Scientist: The target is a STAS domain-containing protein from Nocardioides: MGEGIRIGLDVAVETLPRHTVLRLAGEVDLAEVAAVRRAALAAVASGRDVVVDLGEVTFVDACGLATIVAVRRAVRAAGLACAVVAPSRVVRRVAALTRSEAALGWDLPARRRSRPVHRRWPSRRHEHPLHSRQPLRLLGS

The starting minibinder is: MSEEERARAEADATLLALLELAEEDGDPDAAELARSIARSYVESGGDPSILPPLADRFERFRERRR

Co-folded model of the target and the binder:
Amino acid sequence: MGEGIRIGLDVAVETLPRHTVLRLAGEVDLAEVAAVRRAALAAVASGRDVVVDLGEVTFVDACGLATIVAVRRAVRAAGLACAVVAPSRVVRRVAALTRSEAALGWDLPARRRSRPVHRRWPSRRHEHPLHSRQPLRLLGS
Amino acid sequence: MSEEERARAEADATLLALLELAEEDGDPDAAELARSIARSYVESGGDPSILPPLADRFERFRERRR
């Protein structure tokens, strides 16, 4: 097999004091599944919450995206938090086409929009009246 | 393709599958065992030879919990 010839994927695992960053750059496809899995295991072994940074991913196919989903699943199964962040437009499109957004943690918890919910909630419900504590709307979610 | 590379890839996939199984079980003790196995594997430098006996141990642990 050829090595180092393809314009493939760069994978970096950087362990910081409070979390580990798993950074992917380039193309994530079937050829790169093994490298991503290996990095995921290193991240799990770090024992810290994990951030999977996709900001420099330029291409992903269904196999590559499924592998990223499996990374998040494995990290969370290890009892660690996992955020998959900075998806490029390409990554977001493939996630939408494969319906993987929830599995990547991108579903929107802020269903508390101010508009009434079409399905009724049980009667008491409103703890987010102040639109949030979040300067960042985190809790408004 | 290199036998070493293939063996490592298979071991990596097996370990991710063990972690997923622990999550599906919803058993925190199984999750802790799977994490311990992952840690040992990574500390070995990703040595594929240690994983089969650990995977067997994990599976026996799960069977006793059912």

Every structure and binding effect here is a computed estimate, not a measurement. What does L19F+A31Q do?

Colleague: Computed binding goes up sharply, making this the current lead. The starting design has no reliable placement on the target. Now Phe19, on the binder's first helix, lies against the target's Leu41, Val44, Ala74, Ala77 and Ala78. Gln31, on the second helix, hydrogen-bonds to the target's Ala77 backbone and touches Ala78 and Gly79. An aromatic ring suits that nonpolar patch, and an amide can bond where alanine's methyl cannot, so either may contribute.

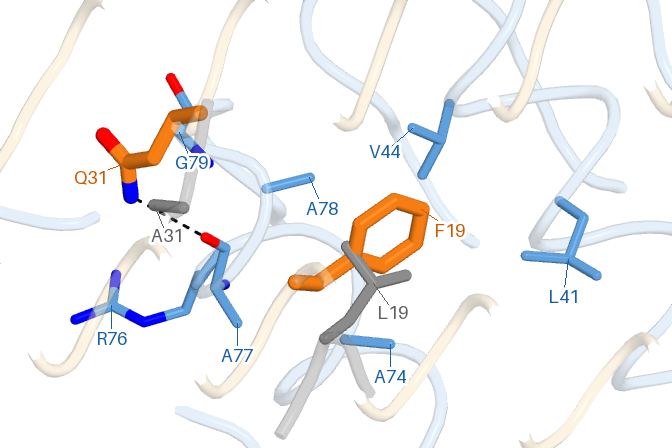
L19F+A31Q, with old side chains gray, new ones orange, and target residues including Leu41, Val44 and Ala77 blue. In every panel, a dashed line is a polar contact in that particular model; the discussion ignores those that don't recur across predictions.

Scientist: What happens with R8Y+Y41M?

Colleague: It comes out far behind in the prediction, with no dependable pose. The binder's Arg8 rests against the target's Arg38 despite their like charges, and its Tyr41, on the second helix, only grazes the target's Leu41. Those modest contacts don't explain so large a loss.

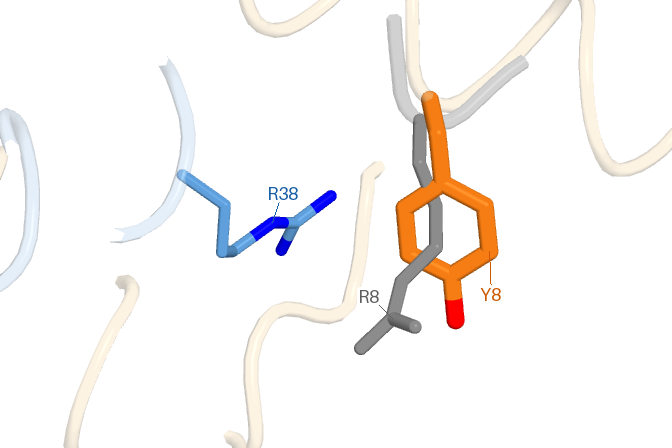
R8Y laid onto the earlier pose, beside the target's Arg38.

Scientist: And F19Q+E20D?

Colleague: The modelled interaction gets much weaker, and the placement becomes uncertain. Glutamine offers a polar amide to the nonpolar patch that Phe19 covers. The binder's neighboring Glu20 forms a salt bridge with the target's Arg73, and aspartate, one carbon shorter, may not reach. Either could be costly.

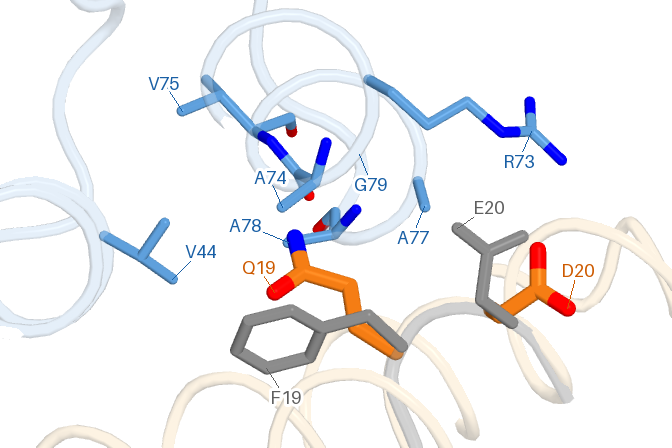
F19Q+E20D overlaid on the earlier pose, near the target's Val44, Arg73 and Ala77.

Scientist: How does A9N+Y41L fare?

Colleague: It is predicted to bind worse. On the binder, Ala9 just brushes the target's Arg37, whereas Asn9 hydrogen-bonds to the target's Arg38. The binder's new Leu41 makes no consistent contact, and its Ala38 replaces its Arg39 against the target's Ala45. An added hydrogen bond doesn't guarantee a gain, perhaps because polar groups must shed water to form it.

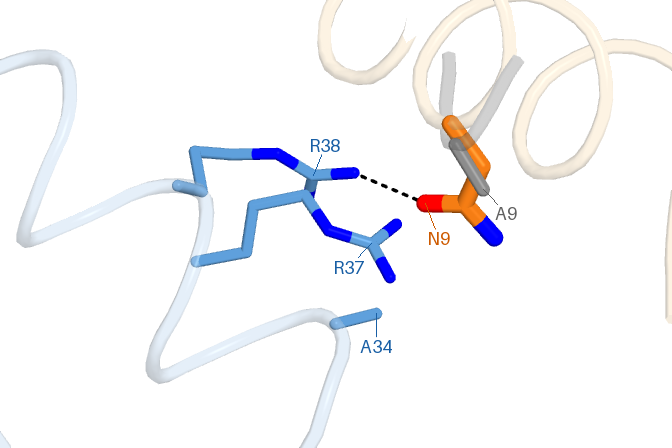
A9N beside the target's Ala34, Arg37 and Arg38.

Scientist: What about E23D+V42E?

Colleague: That is predicted to improve binding, and it becomes the current lead. The binder's Asp23 sits against the target's Ala77, as Glu23 did. Its Glu42 keeps valine's contacts with the target's Ala42 and Ala45 but gives up Leu41, while its Ala38 now meets Ala45 too. Extra negative charge might suit this arginine-rich site, but no new salt bridge appears, so the cause is unclear.

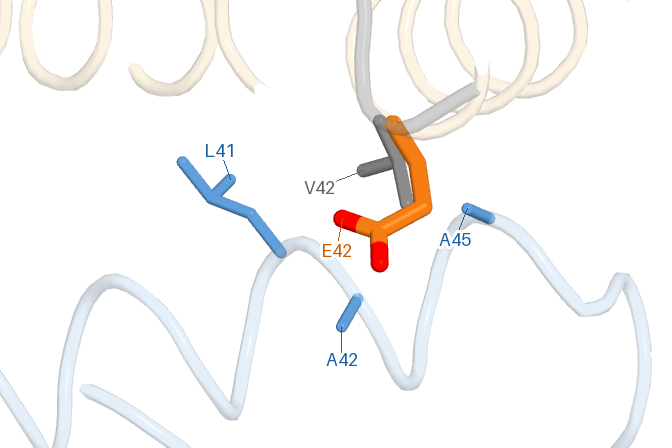
V42E with the target's Leu41, Ala42 and Ala45.

Scientist: Building on that, what does L15V+D23Q give?

Colleague: Computed binding goes down steeply. The binder's Val15 still touches the target's Leu41, and Gln23 still touches Ala77. Elsewhere, the binder's Asp12 and Tyr41 settle against the target's Arg38 and Leu41, respectively, but Phe19 loses Leu41, Gln31 loses Gly79, and Arg35 loses its packing on Ala78. The shorter valine may let the helices shift, though the lost charge could also matter.

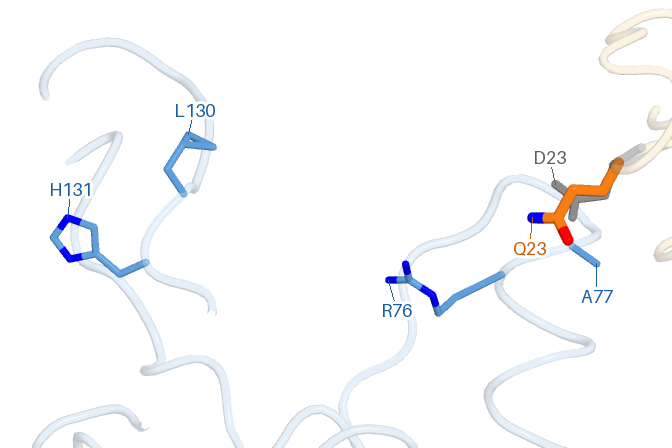
D23Q near the target's Arg76 and Ala77.

Scientist: What if the mutations are E20D+D23V?

Colleague: The design is predicted to bind far worse, with no trustworthy placement. Shortening the binder's Glu20 again puts the bridge to the target's Arg73 at risk. Valine at binder position 23, beside the target's Ala77, removes a charge and favors helices only weakly. I can't separate the two effects.

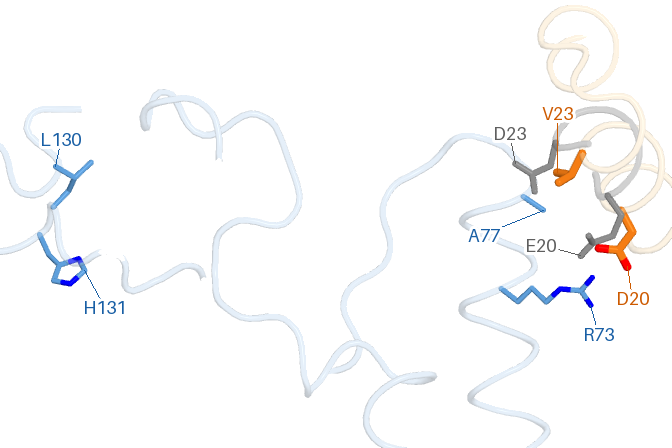
E20D+D23V near the target's Arg73 and Ala77.

Scientist: Where does R8E+E20Y leave things?

Colleague: Far behind in the prediction, and in a different pose. Glu8 might seem a natural partner for the target's Arg38, but it only skims the target's Arg115. The binder's Tyr20 lies against the target's Val21, Val51, Asp53 and Val85, hydrogen-bonding to Arg23 and Asp53. Tyrosine cannot keep the Arg73 salt bridge, which may help explain the move.

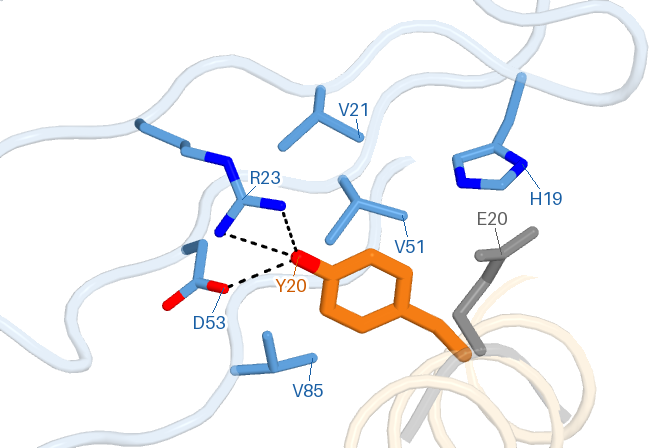
E20Y with the old binder laid onto the new pose, among the target's Val21, Arg23, Val51, Asp53 and Val85.

Scientist: How about L15E+Y41F?

Colleague: It is predicted to impair binding severely, and no clear pose emerges. The binder's Leu15 rests on the target's Leu41, where a carboxylate would be a poor match. That seems likelier to matter than removing the hydroxyl from the binder's peripheral Tyr41, but neither mutation is tested alone.

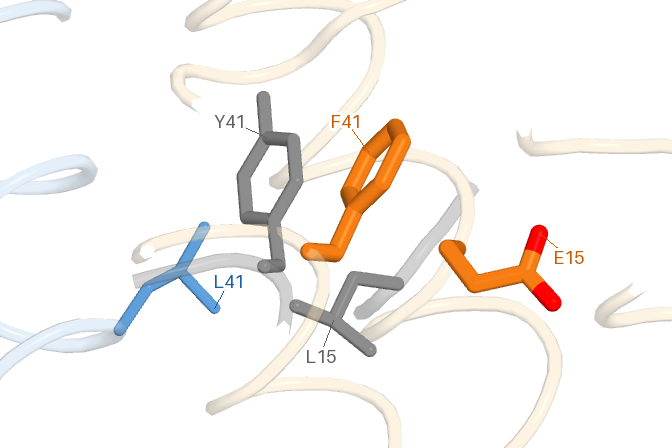
L15E+Y41F superimposed on the earlier pose, around the target's Leu41.

Scientist: Does D12E+F19W change anything?

Colleague: The modelled interaction gets far weaker and loses its defined placement. The binder's Asp12 lies against the target's Arg37 and Leu41 and forms a salt bridge with Arg38. Glutamate keeps the charge but moves it outward, while tryptophan may be too bulky for the patch under Phe19. Preserving chemical class isn't enough here.

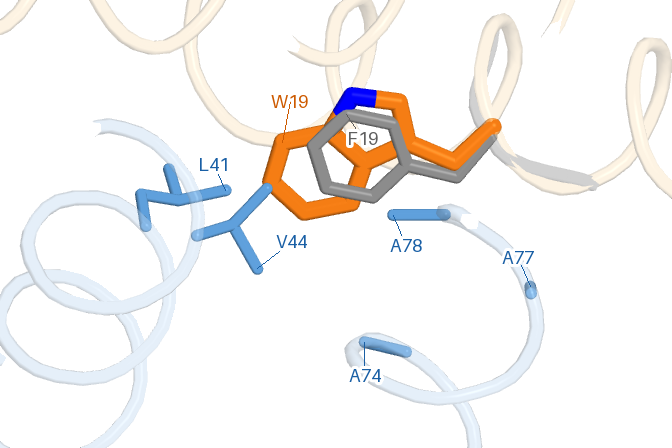
F19W laid onto the earlier pose, by the target's Leu41, Val44, Ala74, Ala77 and Ala78.

Scientist: What comes of A38H+R39I?

Colleague: Computed binding goes down a long way, and the pose is unresolved. Both residues sit on the binder's second helix against the target's Ala45. Histidine may crowd a space that fits alanine, and branched isoleucine may not reproduce arginine's flexible reach.

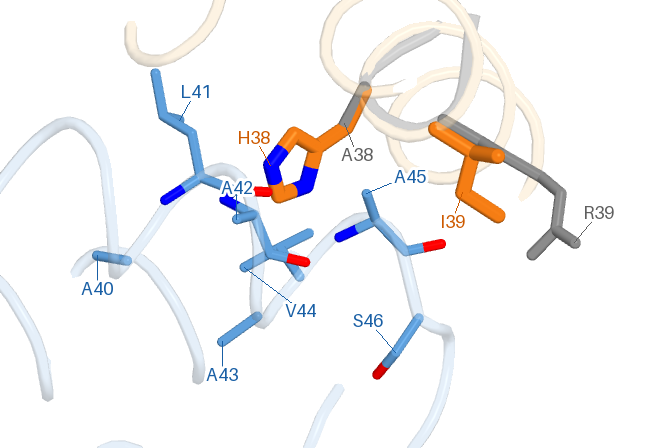
A38H+R39I overlaid on the earlier pose, near the target's Leu41, Val44 and Ala45.

Scientist: And the step with R35D+A38M?

Colleague: It also falls far behind in the prediction, without a convincing pose. The binder's Arg35 hydrogen-bonds to the target's Ala78 backbone and lies along Ala78 and Leu80. Aspartate is short and cannot donate that bond. Methionine again enlarges the binder's Ala38, so crowding is possible too.

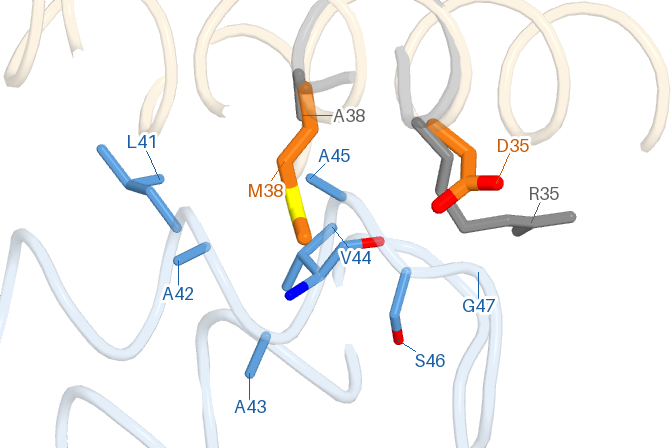
R35D+A38M placed on the earlier pose, near the target's Val44, Ala45 and Gly47.

Scientist: What is the result for D23E+Q31L?

Colleague: Much worse binding is predicted, and the placement is uncertain. Leucine cannot make the side-chain hydrogen bond from the binder's Gln31 to the target's Ala77 backbone. Glutamate at binder position 23 was compatible with a clear pose in the previous lead, so I suspect Leu31 more.

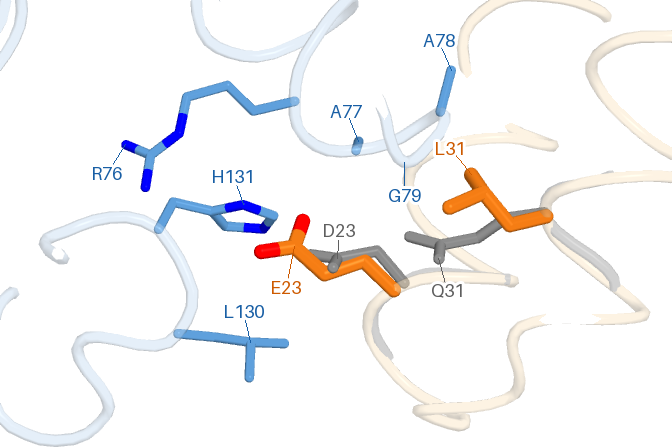
D23E+Q31L laid onto the earlier pose, by the target's Ala77, Ala78 and Gly79.

Scientist: How does L15A+R35K compare?

Colleague: The modelled interaction gets considerably weaker. The binder's Ala15 still touches the target's Leu41, and Lys35 keeps the bond and contact with Ala78 but loses Leu80. The binder's Asp12 shifts its packing from the target's Arg37 to Arg38, and its Tyr41 settles on the target's Leu41, while Phe19 loses Leu41 and Gln31 loses Gly79. Much of this recalls the Val15 variant, suggesting that leucine's bulk helps seat the binder.

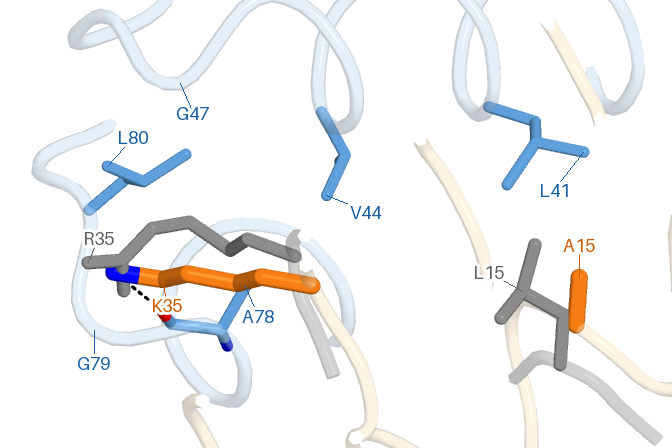
L15A+R35K with the target's Leu41, Ala78 and Leu80.

Scientist: What does D12Y+Q31I do?

Colleague: It is predicted to impair binding greatly, leaving no reliable pose. Tyrosine lacks the charge that pairs the binder's Asp12 with the target's Arg38, and isoleucine lacks the amide that links Gln31 to the target's Ala77. Greater hydrophobicity apparently doesn't compensate.

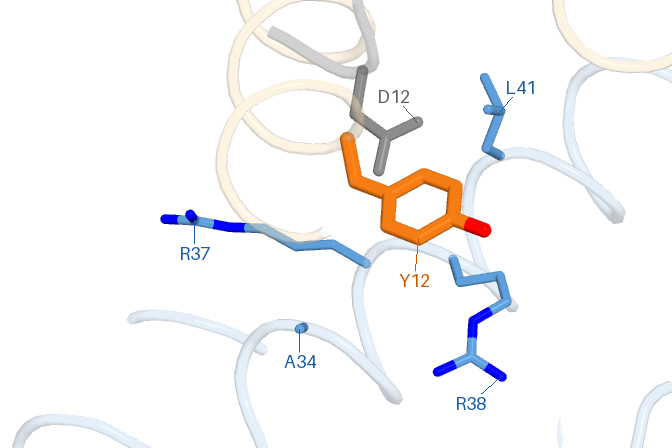
D12Y near the target's Arg37, Arg38 and Leu41.

Scientist: And D23N+R35V?

Colleague: Computed binding goes down heavily, again with an uncertain placement. Asparagine keeps the shape of the binder's Asp23, beside the target's Ala77, but removes its charge. Valine has neither Arg35's length nor a side-chain donor for the target's Ala78 backbone. Both could play a part.

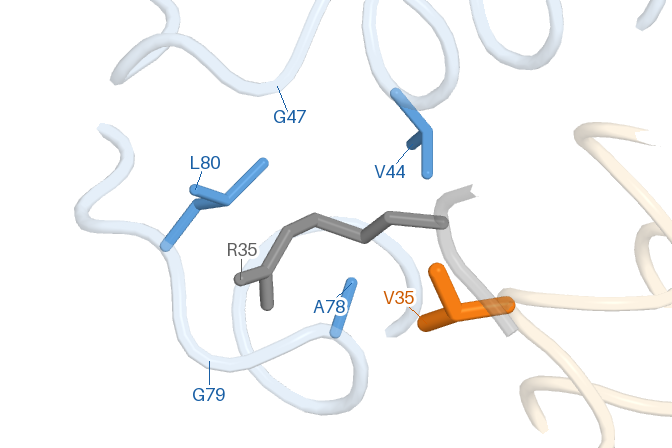
R35V near the target's Ala78, Gly79 and Leu80.

Scientist: What about D23E+R35K?

Colleague: Although both charges are preserved, it is predicted to bind much worse, with no settled pose. Lysine may cover the target's Ala78 and Leu80 less well than arginine's broad, flat end. Yet Glu23 and Lys35 each appear in other variants with defined poses, so the contacts don't fully explain this.

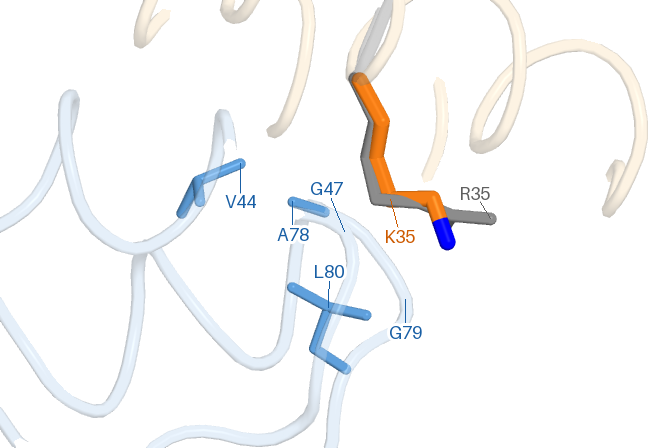
R35K superimposed on the earlier pose, beside the target's Ala78 and Leu80.

Scientist: How does R8L+F19M turn out?

Colleague: It comes out far behind in the prediction. The binder's Leu8 removes the like-charge pairing with the target's Arg38 but scarcely reaches that residue. Met19 keeps the target's Leu41, Val44, Ala77 and Ala78 but loses Ala74. A flexible chain may cover the patch less well than a ring, though the loss of Arg8 could contribute.

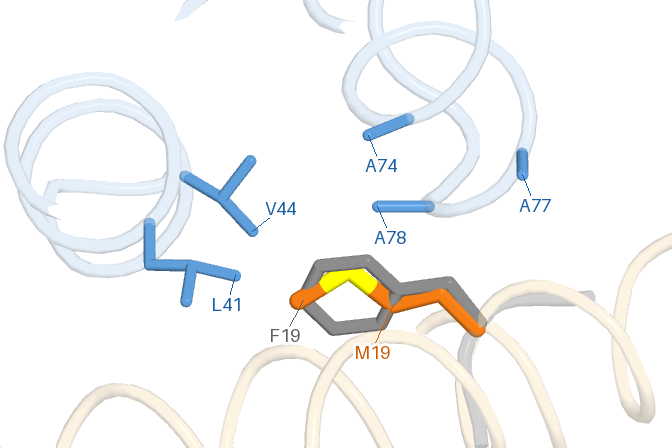
F19M with the target's Leu41, Val44, Ala74, Ala77 and Ala78.

Scientist: Which design is best overall?

Colleague: The one carrying L19F+A31Q+E23D+V42E. It is predicted to bind far better than the start, with a confidently modelled interface: MSEEERARAEADATLLALFELADEDGDPDAQELARSIARSYEESGGDPSILPPLADRFERFRERRR

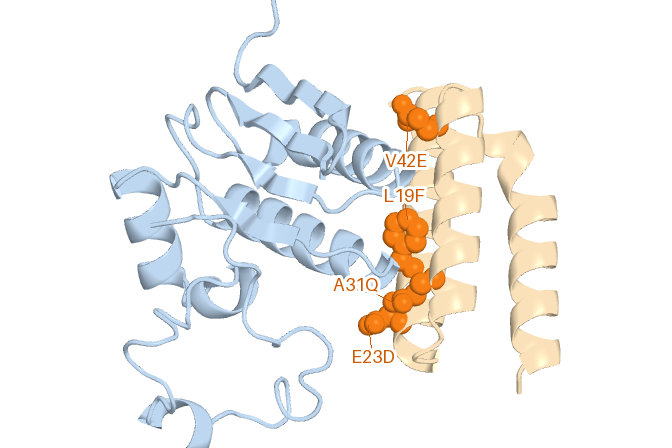
The final complex, with the target pale blue, the binder pale orange and side chains differing from the start as orange spheres.

Scientist: So what does this target want from a binder?

Colleague: The predictions favor a nonpolar center with polar contacts around it. On the binder's first helix, Phe19 covers the target patch formed by Leu41, Val44, Ala74, Ala77 and Ala78, with Leu15 and Leu16 also against Leu41. The binder's Asp12 and Glu20 pair with the target's Arg38 and Arg73, while Arg8 lies against Arg38 and short, acidic Asp23 against Ala77.

On the second helix, they favor the hydrogen-bond donors Gln31 and Arg35 for the backbone of the target's Ala77 and Ala78. The binder's small Ala38 and longer Arg39 and Glu42 surround the target's Ala45.

They argue against shrinking or charging the binder's Leu15, replacing Phe19, enlarging Ala38, altering the salt-bridging acids or removing the backbone bonds. Even conservative swaps deserve caution. Since every step pairs two mutations, each single-position preference remains an inference.